A helical minibinder against a Hyphomicrobiales lipoprotein

Our target, a predicted lipoprotein with a conserved Yx(FWY)xxD motif, is represented by this sequence: MLRMNALAVLMVAIAGLSSAEAKTVEPVKIVKTQNGRVLADPKGMTLYTFDKDHMGRSECTLLCAAVWPPLMATKGQKPSDAWTLVKRANGSMQWAYKGRPLYTYRVDMKPGDISGEGVEGEWHIAKP

Our starting binder has 63 residues: QPSREELLFRLLMVLMDEAVETGNDEIMEQAYELYKKYKDSDNPHARDAMNHIKEKYDKVKAQ

In silico complex, binder last:
């Protein structure tokens, strides 16, 4: 009988954590747009990928990174199969989704802005 | 509302100012490469940003 109580406690904990919007183990939000669902940072700012990046390696540095700030990992966040960490040259850790490093765009002024789509033909909205 | 391009050029001016203030020579040199490429642009916002970058760069190099 005690083994069934452990499963029931686990099911209650899962139910208590089930929020489709707030999967707290993931570093991003999924935001619905007219063009489908997009990845956004915790403040709702659109995330982008860069075509010159390699799987798990970020090529956007210096002035590029000042225009396109990397999505930084915070203390206590853990990687998963789809969510990995890329170490930057300065030692900071950047989130990658399916191996693609993620960035915001400083020209975007508010949540829902997508001004970075297609910039230089190399920047694209990150999709789930 | 300013265009996406106008906002980018305003941001580049701010980034040049920040690089000068913090002594970030690598960013200053990258910004100066943008000046060299785009100094004769027909876009007035681009010209303003490129002129700003050149003025700041020249002042740093004269010191």
């Amino acid at each position: 009988m005690l083994r069934m109580n452990a499963l029931a406690v686990l099911m209650v904990a899962i139910a208590g954590l089930s929020s489709a919007e707030a999967k707290t183990v993931e570093p991003v939000k999924i935001v619905k747009t007219q063009n489908g669902r997009v990845l956004a940072d915790p403040k709702g700012m659109t995330l982008y990928t860069f075509d010159k990046d390699h799987m798990g390696r970020s090529e956007c540095t210096l002035l590029c990174a000042a225009v396109w700030p990397p999505l930084m990992a915070t203390k206590g966040q853990k990687p998963s199969d789809a969510w990995t960490l890329v170490k930057r040259a300065n030692g900071s850790m950047q989130w990658a989704y399916k191996g693609r490093p993620l960035y915001t765009y400083r020209v975007d002024m508010k949540p829902g802005d997508i001004s970075g789509e297609g910039v230089e033909g190399e920047w694209h909205i990150a999709k789930p | 509302q300013p265009s996406r391009e106008e906002l980018l050029f305003r941001l580049l001016m701010v980034l040049m100012d920040e690089a000068v203030e913090t002594g970030n020579d690598e960013i200053m040199e990258q910004a100066y490469e943008l000046y060299k490429k785009y100094k004769d642009s027909d876009n007035p916002h681009a010209r303003d940003a490129m002129n700003h970058i050149k003025e700041k760069y020249d002042k740093v190099k004269a010191q």

Let's look at the site. The target offers a hydrophobic patch of Leu63, Ala66 and Val67 on a helix, with Leu62, Arg106, Val107 and Ser115 in nearby loops. The binder meets it with its first two helices. Nothing here has been made or measured; every structure and outcome is computed.

1. We begin with R4A, in the binder's first helix. Arg4 rests against target Ser115 and hydrogen-bonds to the backbone there and at Glu117. Given this mutation, the binder is predicted to bind far better. Ala4 only grazes target Val107 and Ser115, so the contacts don't explain the gain; perhaps accommodating arginine costs more than its hydrogen bonds repay. We carry R4A forward.

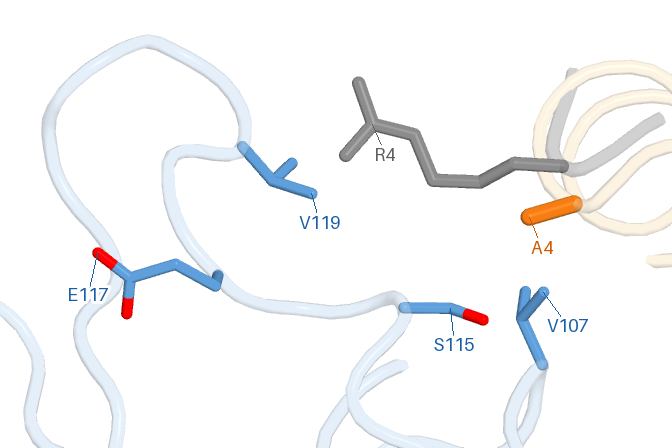
R4A is shown with the old side chain gray, the new one orange, and target Val107, Ser115, Glu117 and Val119 blue. Here and below, any dashes link polar atoms that lie close in one sampled model; some don't hold up in repeat predictions, and the text doesn't count them.

2. Next, L34Q replaces a second-helix leucine that leans on target Leu63. The mutation has an essentially neutral influence on predicted binding. Gln34 hardly reaches Leu63, and binder Ile27 loses that contact, but binder Leu12 picks it up, which may compensate. We keep Leu34.

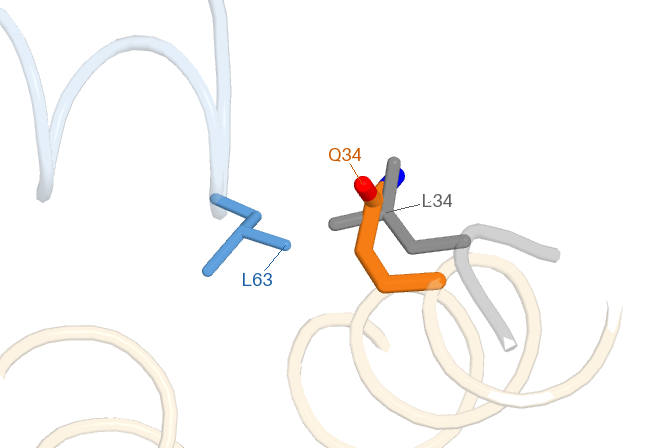
L34Q is shown beside target Leu63.

3. L15I reshapes a first-helix side chain lying against target Leu63 and Ala66. In predicted binding, this candidate outperforms the best design so far. Ile15 sits against target Ala66 and Val67, and binder Glu18 gains a salt bridge to target Arg106. Branching closer to the backbone may seat the helix so that those charges can pair. We keep L15I.

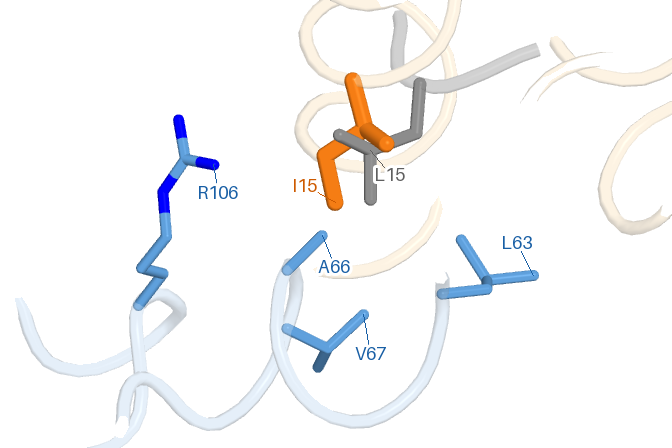
L15I is shown with target Leu63, Ala66, Val67 and Arg106.

4. D48E lengthens an acidic residue in the third helix that has no lasting contact with the target. If the binder is given D48E, we expect it to bind about the same. Glu48 doesn't engage the target either, which is presumably why. Asp48 stays.

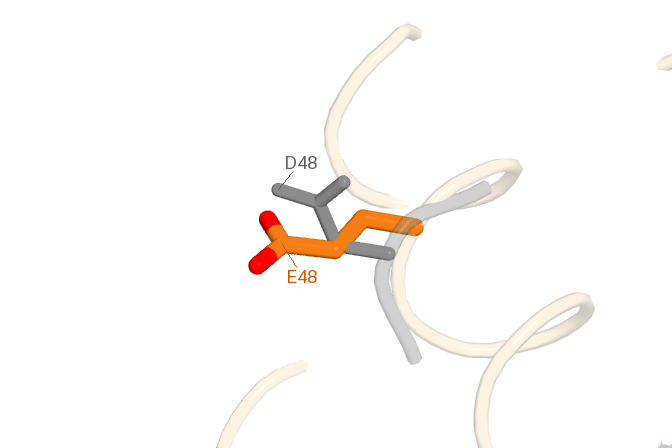
D48E is shown, with no target residue near enough to draw.

5. A31I enlarges a second-helix alanine that just brushes target Leu63. Its influence on computed binding is about neutral. Ile31 now presses against Leu63 while binder Leu34 lets go, so we may simply be trading one hydrophobic contact for another. We don't adopt it.

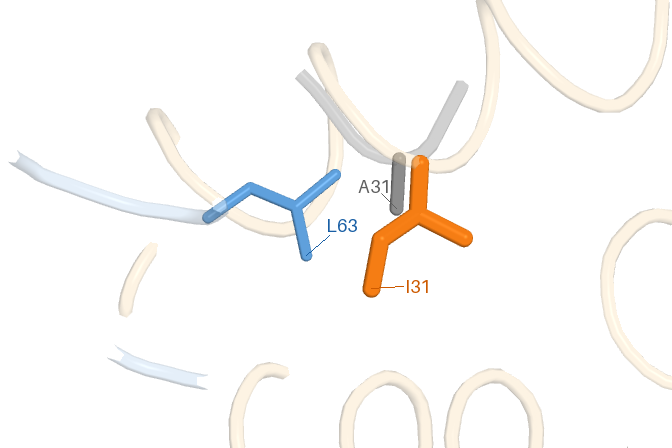
A31I is shown beside target Leu63.

6. Now we combine L12K, I15V and E26I. Leu12 skims target Leu63 and Val67, Ile15 meets target Ala66 and Val67, and Glu26, on the second helix, touches target Leu62. This candidate's predicted binding falls far below the best design so far. It has no reliable placement on the target. Adding charge beside a hydrophobic patch while shrinking residue 15 could be responsible, but we can't separate the mutations. We keep none.

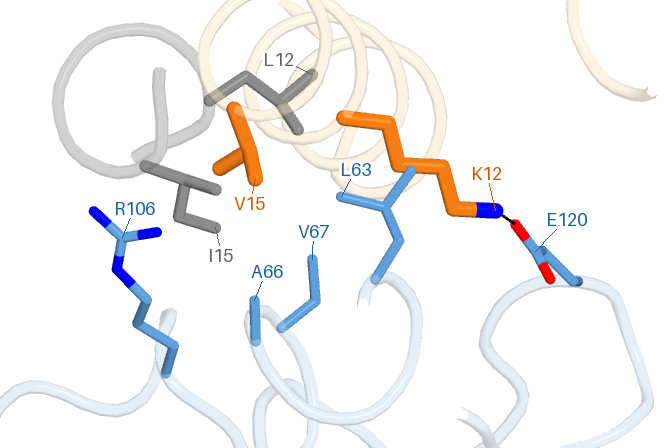
I15V and L12K are shown with target Leu63, Ala66, Val67, Arg106 and Glu120.

7. V14I, I15A and E18D all lie on the first helix. Val14 grazes target Arg106, Glu18 pairs with it, and Ile15 covers target Ala66 and Val67. With these mutations, the binder is expected to bind far worse. No trustworthy bound arrangement emerges. Alanine may leave a gap, and aspartate may be too short for the salt bridge, though neither is tested alone. We set them aside.

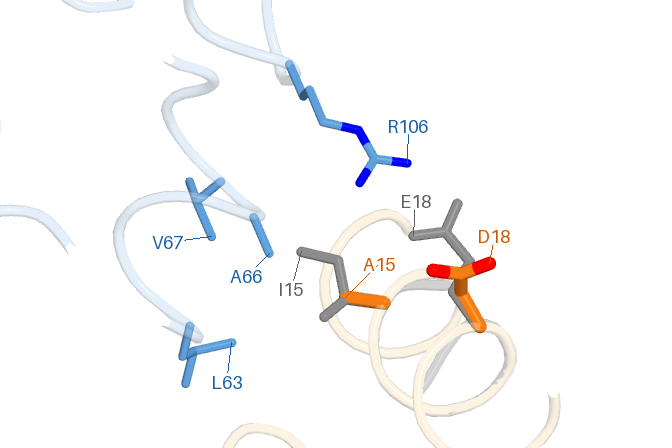
I15A and E18D are overlaid on the earlier design's pose, with target Leu63, Ala66, Val67 and Arg106.

8. Consider A4M, L11M and E26Q together. Ala4 lightly touches target Val107 and Ser115, Leu11 nestles against target Val67 and Arg106, and Glu26 meets target Leu62. The combination strongly disfavors binding in the prediction. Met4 reaches Ser115 and Gln26 keeps Leu62, but Met11 loses Val67, and binder Ile27 loses target Leu63. Poorer coverage of the hydrophobic patch is a plausible cause, with no single mutation clearly to blame. Our design is unchanged.

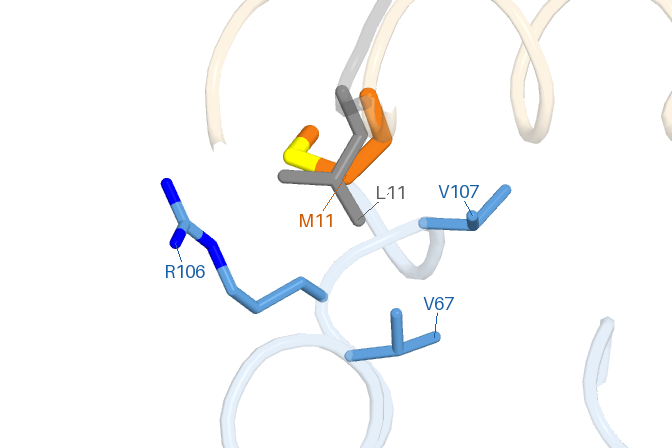
L11M is shown with target Val67, Arg106 and Val107.

9. A4K puts a positive charge where Ala4 skims target Val107 and Ser115. The candidate's modelled binding parallels the best design so far. Lys4 lies against Ser115 at no evident cost, suggesting that charge alone doesn't explain arginine's disadvantage here. Ala4 stays.

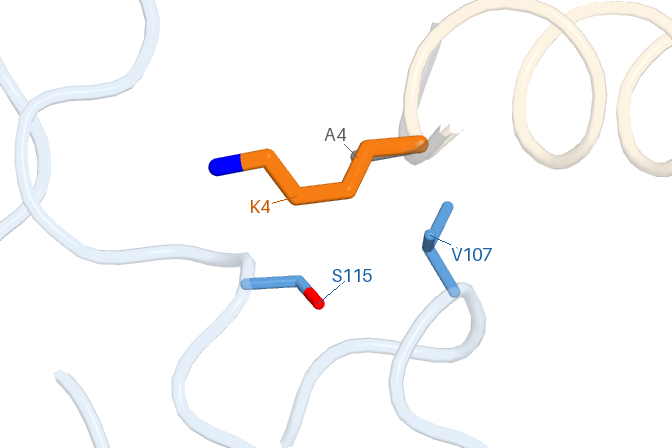
A4K is shown with target Val107 and Ser115.

10. V60A trims a third-helix valine that makes no persistent target contact. If the binder is given V60A, it is predicted to bind much as before. Ala60 is likewise uninvolved, so the interface probably doesn't feel the change. We retain Val60.

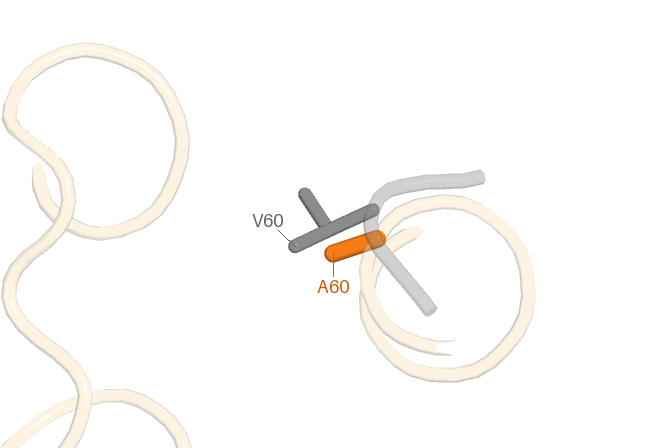
V60A is shown, with no target residue within drawing range.

11. E18A removes the binder carboxylate that pairs with target Arg106. This mutation heavily disfavors predicted binding. The binder can no longer be placed with confidence. Because this is a single mutation, it points to Glu18 itself, most likely to its salt bridge anchoring the first helix. Glu18 stays.

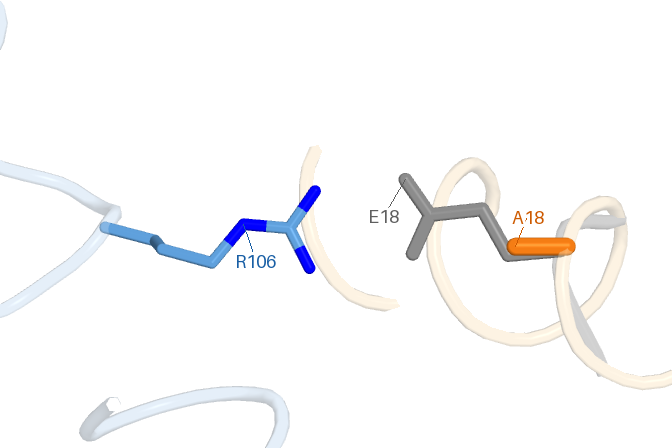
E18A is overlaid on the earlier design's pose, beside target Arg106.

12. Next come L8Y, Q30E and A31L. Leu8, on the first helix, touches target Val107. On the second, Gln30 lies against target Leu62 and Leu63 and hydrogen-bonds to the latter's backbone, while Ala31 grazes Leu63. This candidate's computed binding outperforms the best design so far. Tyr8 spans target Val67 and Val107, Leu31 settles against Leu63, and Glu30 preserves glutamine's contacts. The larger side chains may cover the hydrophobic surface more fully, although the credit belongs to the set. We carry all three forward.

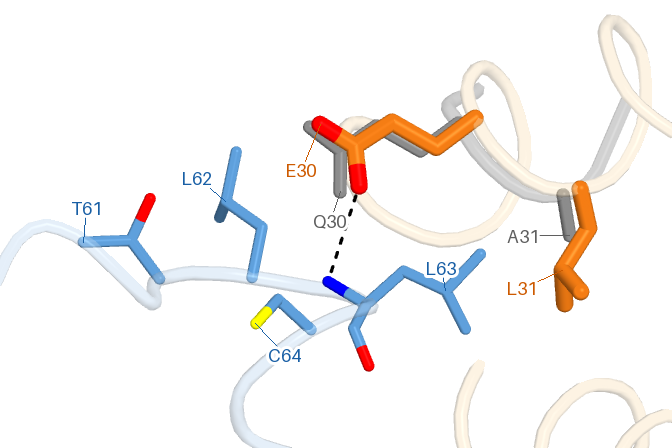
Q30E and A31L are shown with target Thr61, Leu62, Leu63 and Cys64.

13. I27R replaces a second-helix isoleucine resting on target Leu62. Given I27R, the binder is expected to bind worse. Arg27 hydrogen-bonds to the Leu62 backbone and touches target Leu63, but binder Glu26 and Glu30 lose their packing against Leu62, and binder Ile15 loses target Val67. The new bond apparently fails to repay that disruption. We keep Ile27.

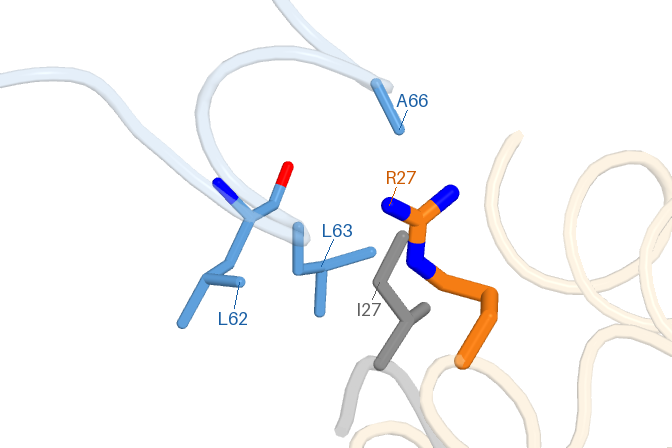
I27R is shown with target Leu62, Leu63 and Ala66.

14. I15M changes an isoleucine that by now contacts target Leu63, Ala66 and Val67. The mutation strongly disfavors modelled binding. Met15 keeps those partners, but binder Leu11 loses Val67. That seems a small change for so large a drop; perhaps flexible, unbranched methionine seats the helix less well. Ile15 stays.

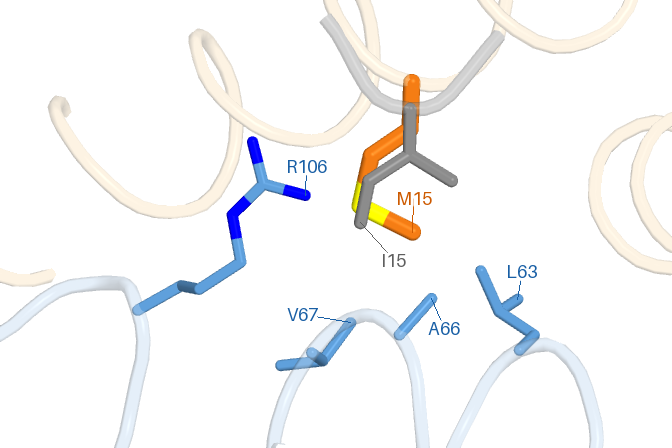
I15M is shown with target Leu63, Ala66, Val67 and Arg106.

15. Take A4V, L11Q and I15E. Ala4 brushes target Val107 and Ser115, Leu11 meets target Val67 and Arg106, and Ile15 covers the hydrophobic patch. In predicted binding, this candidate badly underperforms the best design so far. There is no dependable complex to inspect. Burying polar groups at positions 11 and 15 would mean stripping away their water, a likely cost, though untested separately. We discard the set.

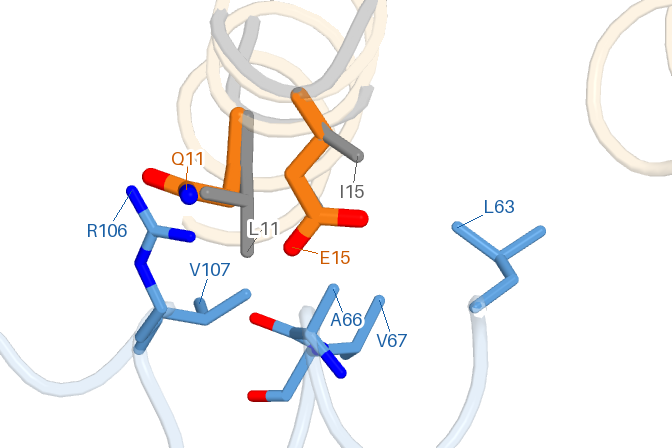
I15E and L11Q are overlaid on the earlier design's pose, with target Leu63, Ala66, Val67, Arg106 and Val107.

16. L11F, L12V and E30P involve both contacting helices. Leu11 rests on target Val67 and Arg106, Leu12 skims target Leu63 and Val67, and Glu30 contacts target Leu62 and Leu63, including the backbone hydrogen bond. With these mutations, the binder is predicted to bind far worse. Its position on the target becomes uncertain. Proline may distort the second helix and phenylalanine may crowd the interface, but we can't tell which matters. We adopt none.

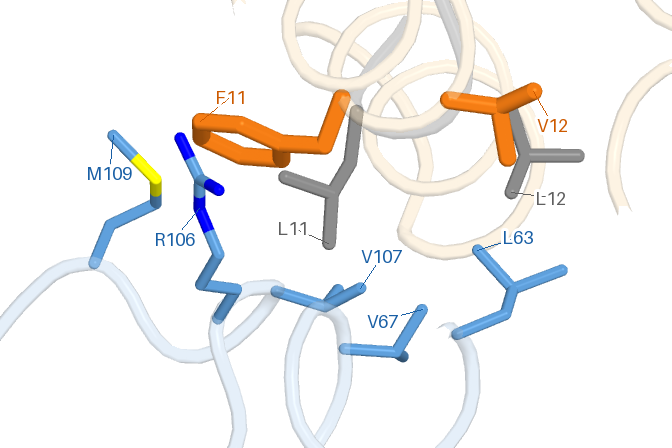
L11F and L12V are shown with target Leu63, Val67, Arg106, Val107 and Met109.

17. A4E puts a negative charge where Ala4 grazes target Val107 and Ser115. Its influence on predicted binding is roughly neutral. Glu4 touches and hydrogen-bonds to Ser115, while binder Leu34 loses target Leu63. These changes may cancel, or a hydrogen bond competing with water may simply be worth little. Ala4 stays.

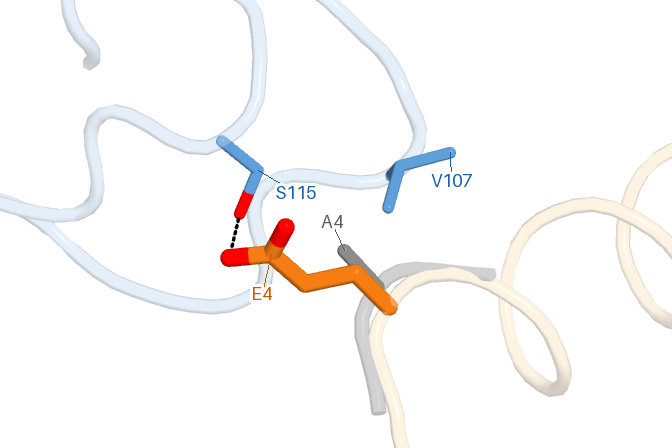
A4E is shown with target Val107 and Ser115.

The best design overall carries R4A, L8Y, L15I, Q30E and A31L. It is predicted to bind far better than the start, with a confidently modelled interface.

Here is its sequence: QPSAEELYFRLLMVIMDEAVETGNDEIMEELYELYKKYKDSDNPHARDAMNHIKEKYDKVKAQ

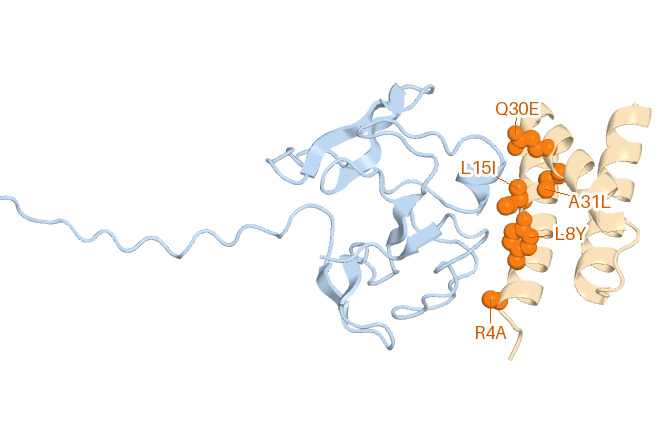
The whole final complex is shown with the target pale blue, the binder pale orange, and side chains differing from the start as orange spheres.

So what does this target want? On the binder's first helix, the predictions favor isoleucine at 15, over leucine or methionine, against target Leu63, Ala66 and Val67, and glutamate at 18 to pair with target Arg106. Binder Leu7, Tyr8 and Leu11 extend the packing across target Val67, Arg106, Val107 and Met109, although none is tested alone. On the second helix, they favor isoleucine over arginine at 27, beside target Leu62. Binder Glu26 and Glu30 also meet that leucine, while Glu30, Leu31 and Leu34 engage target Leu63, with position 34 tolerating glutamine in an earlier design.

At binder position 4, the predictions accept alanine, lysine or glutamate but disfavor arginine. They also argue against removing the salt bridge or trading hydrophobic packing for a hydrogen bond. More tentatively, since the evidence comes from combined mutations, they favor keeping leucine at 11 and avoiding small or charged side chains at 15 and proline at 30.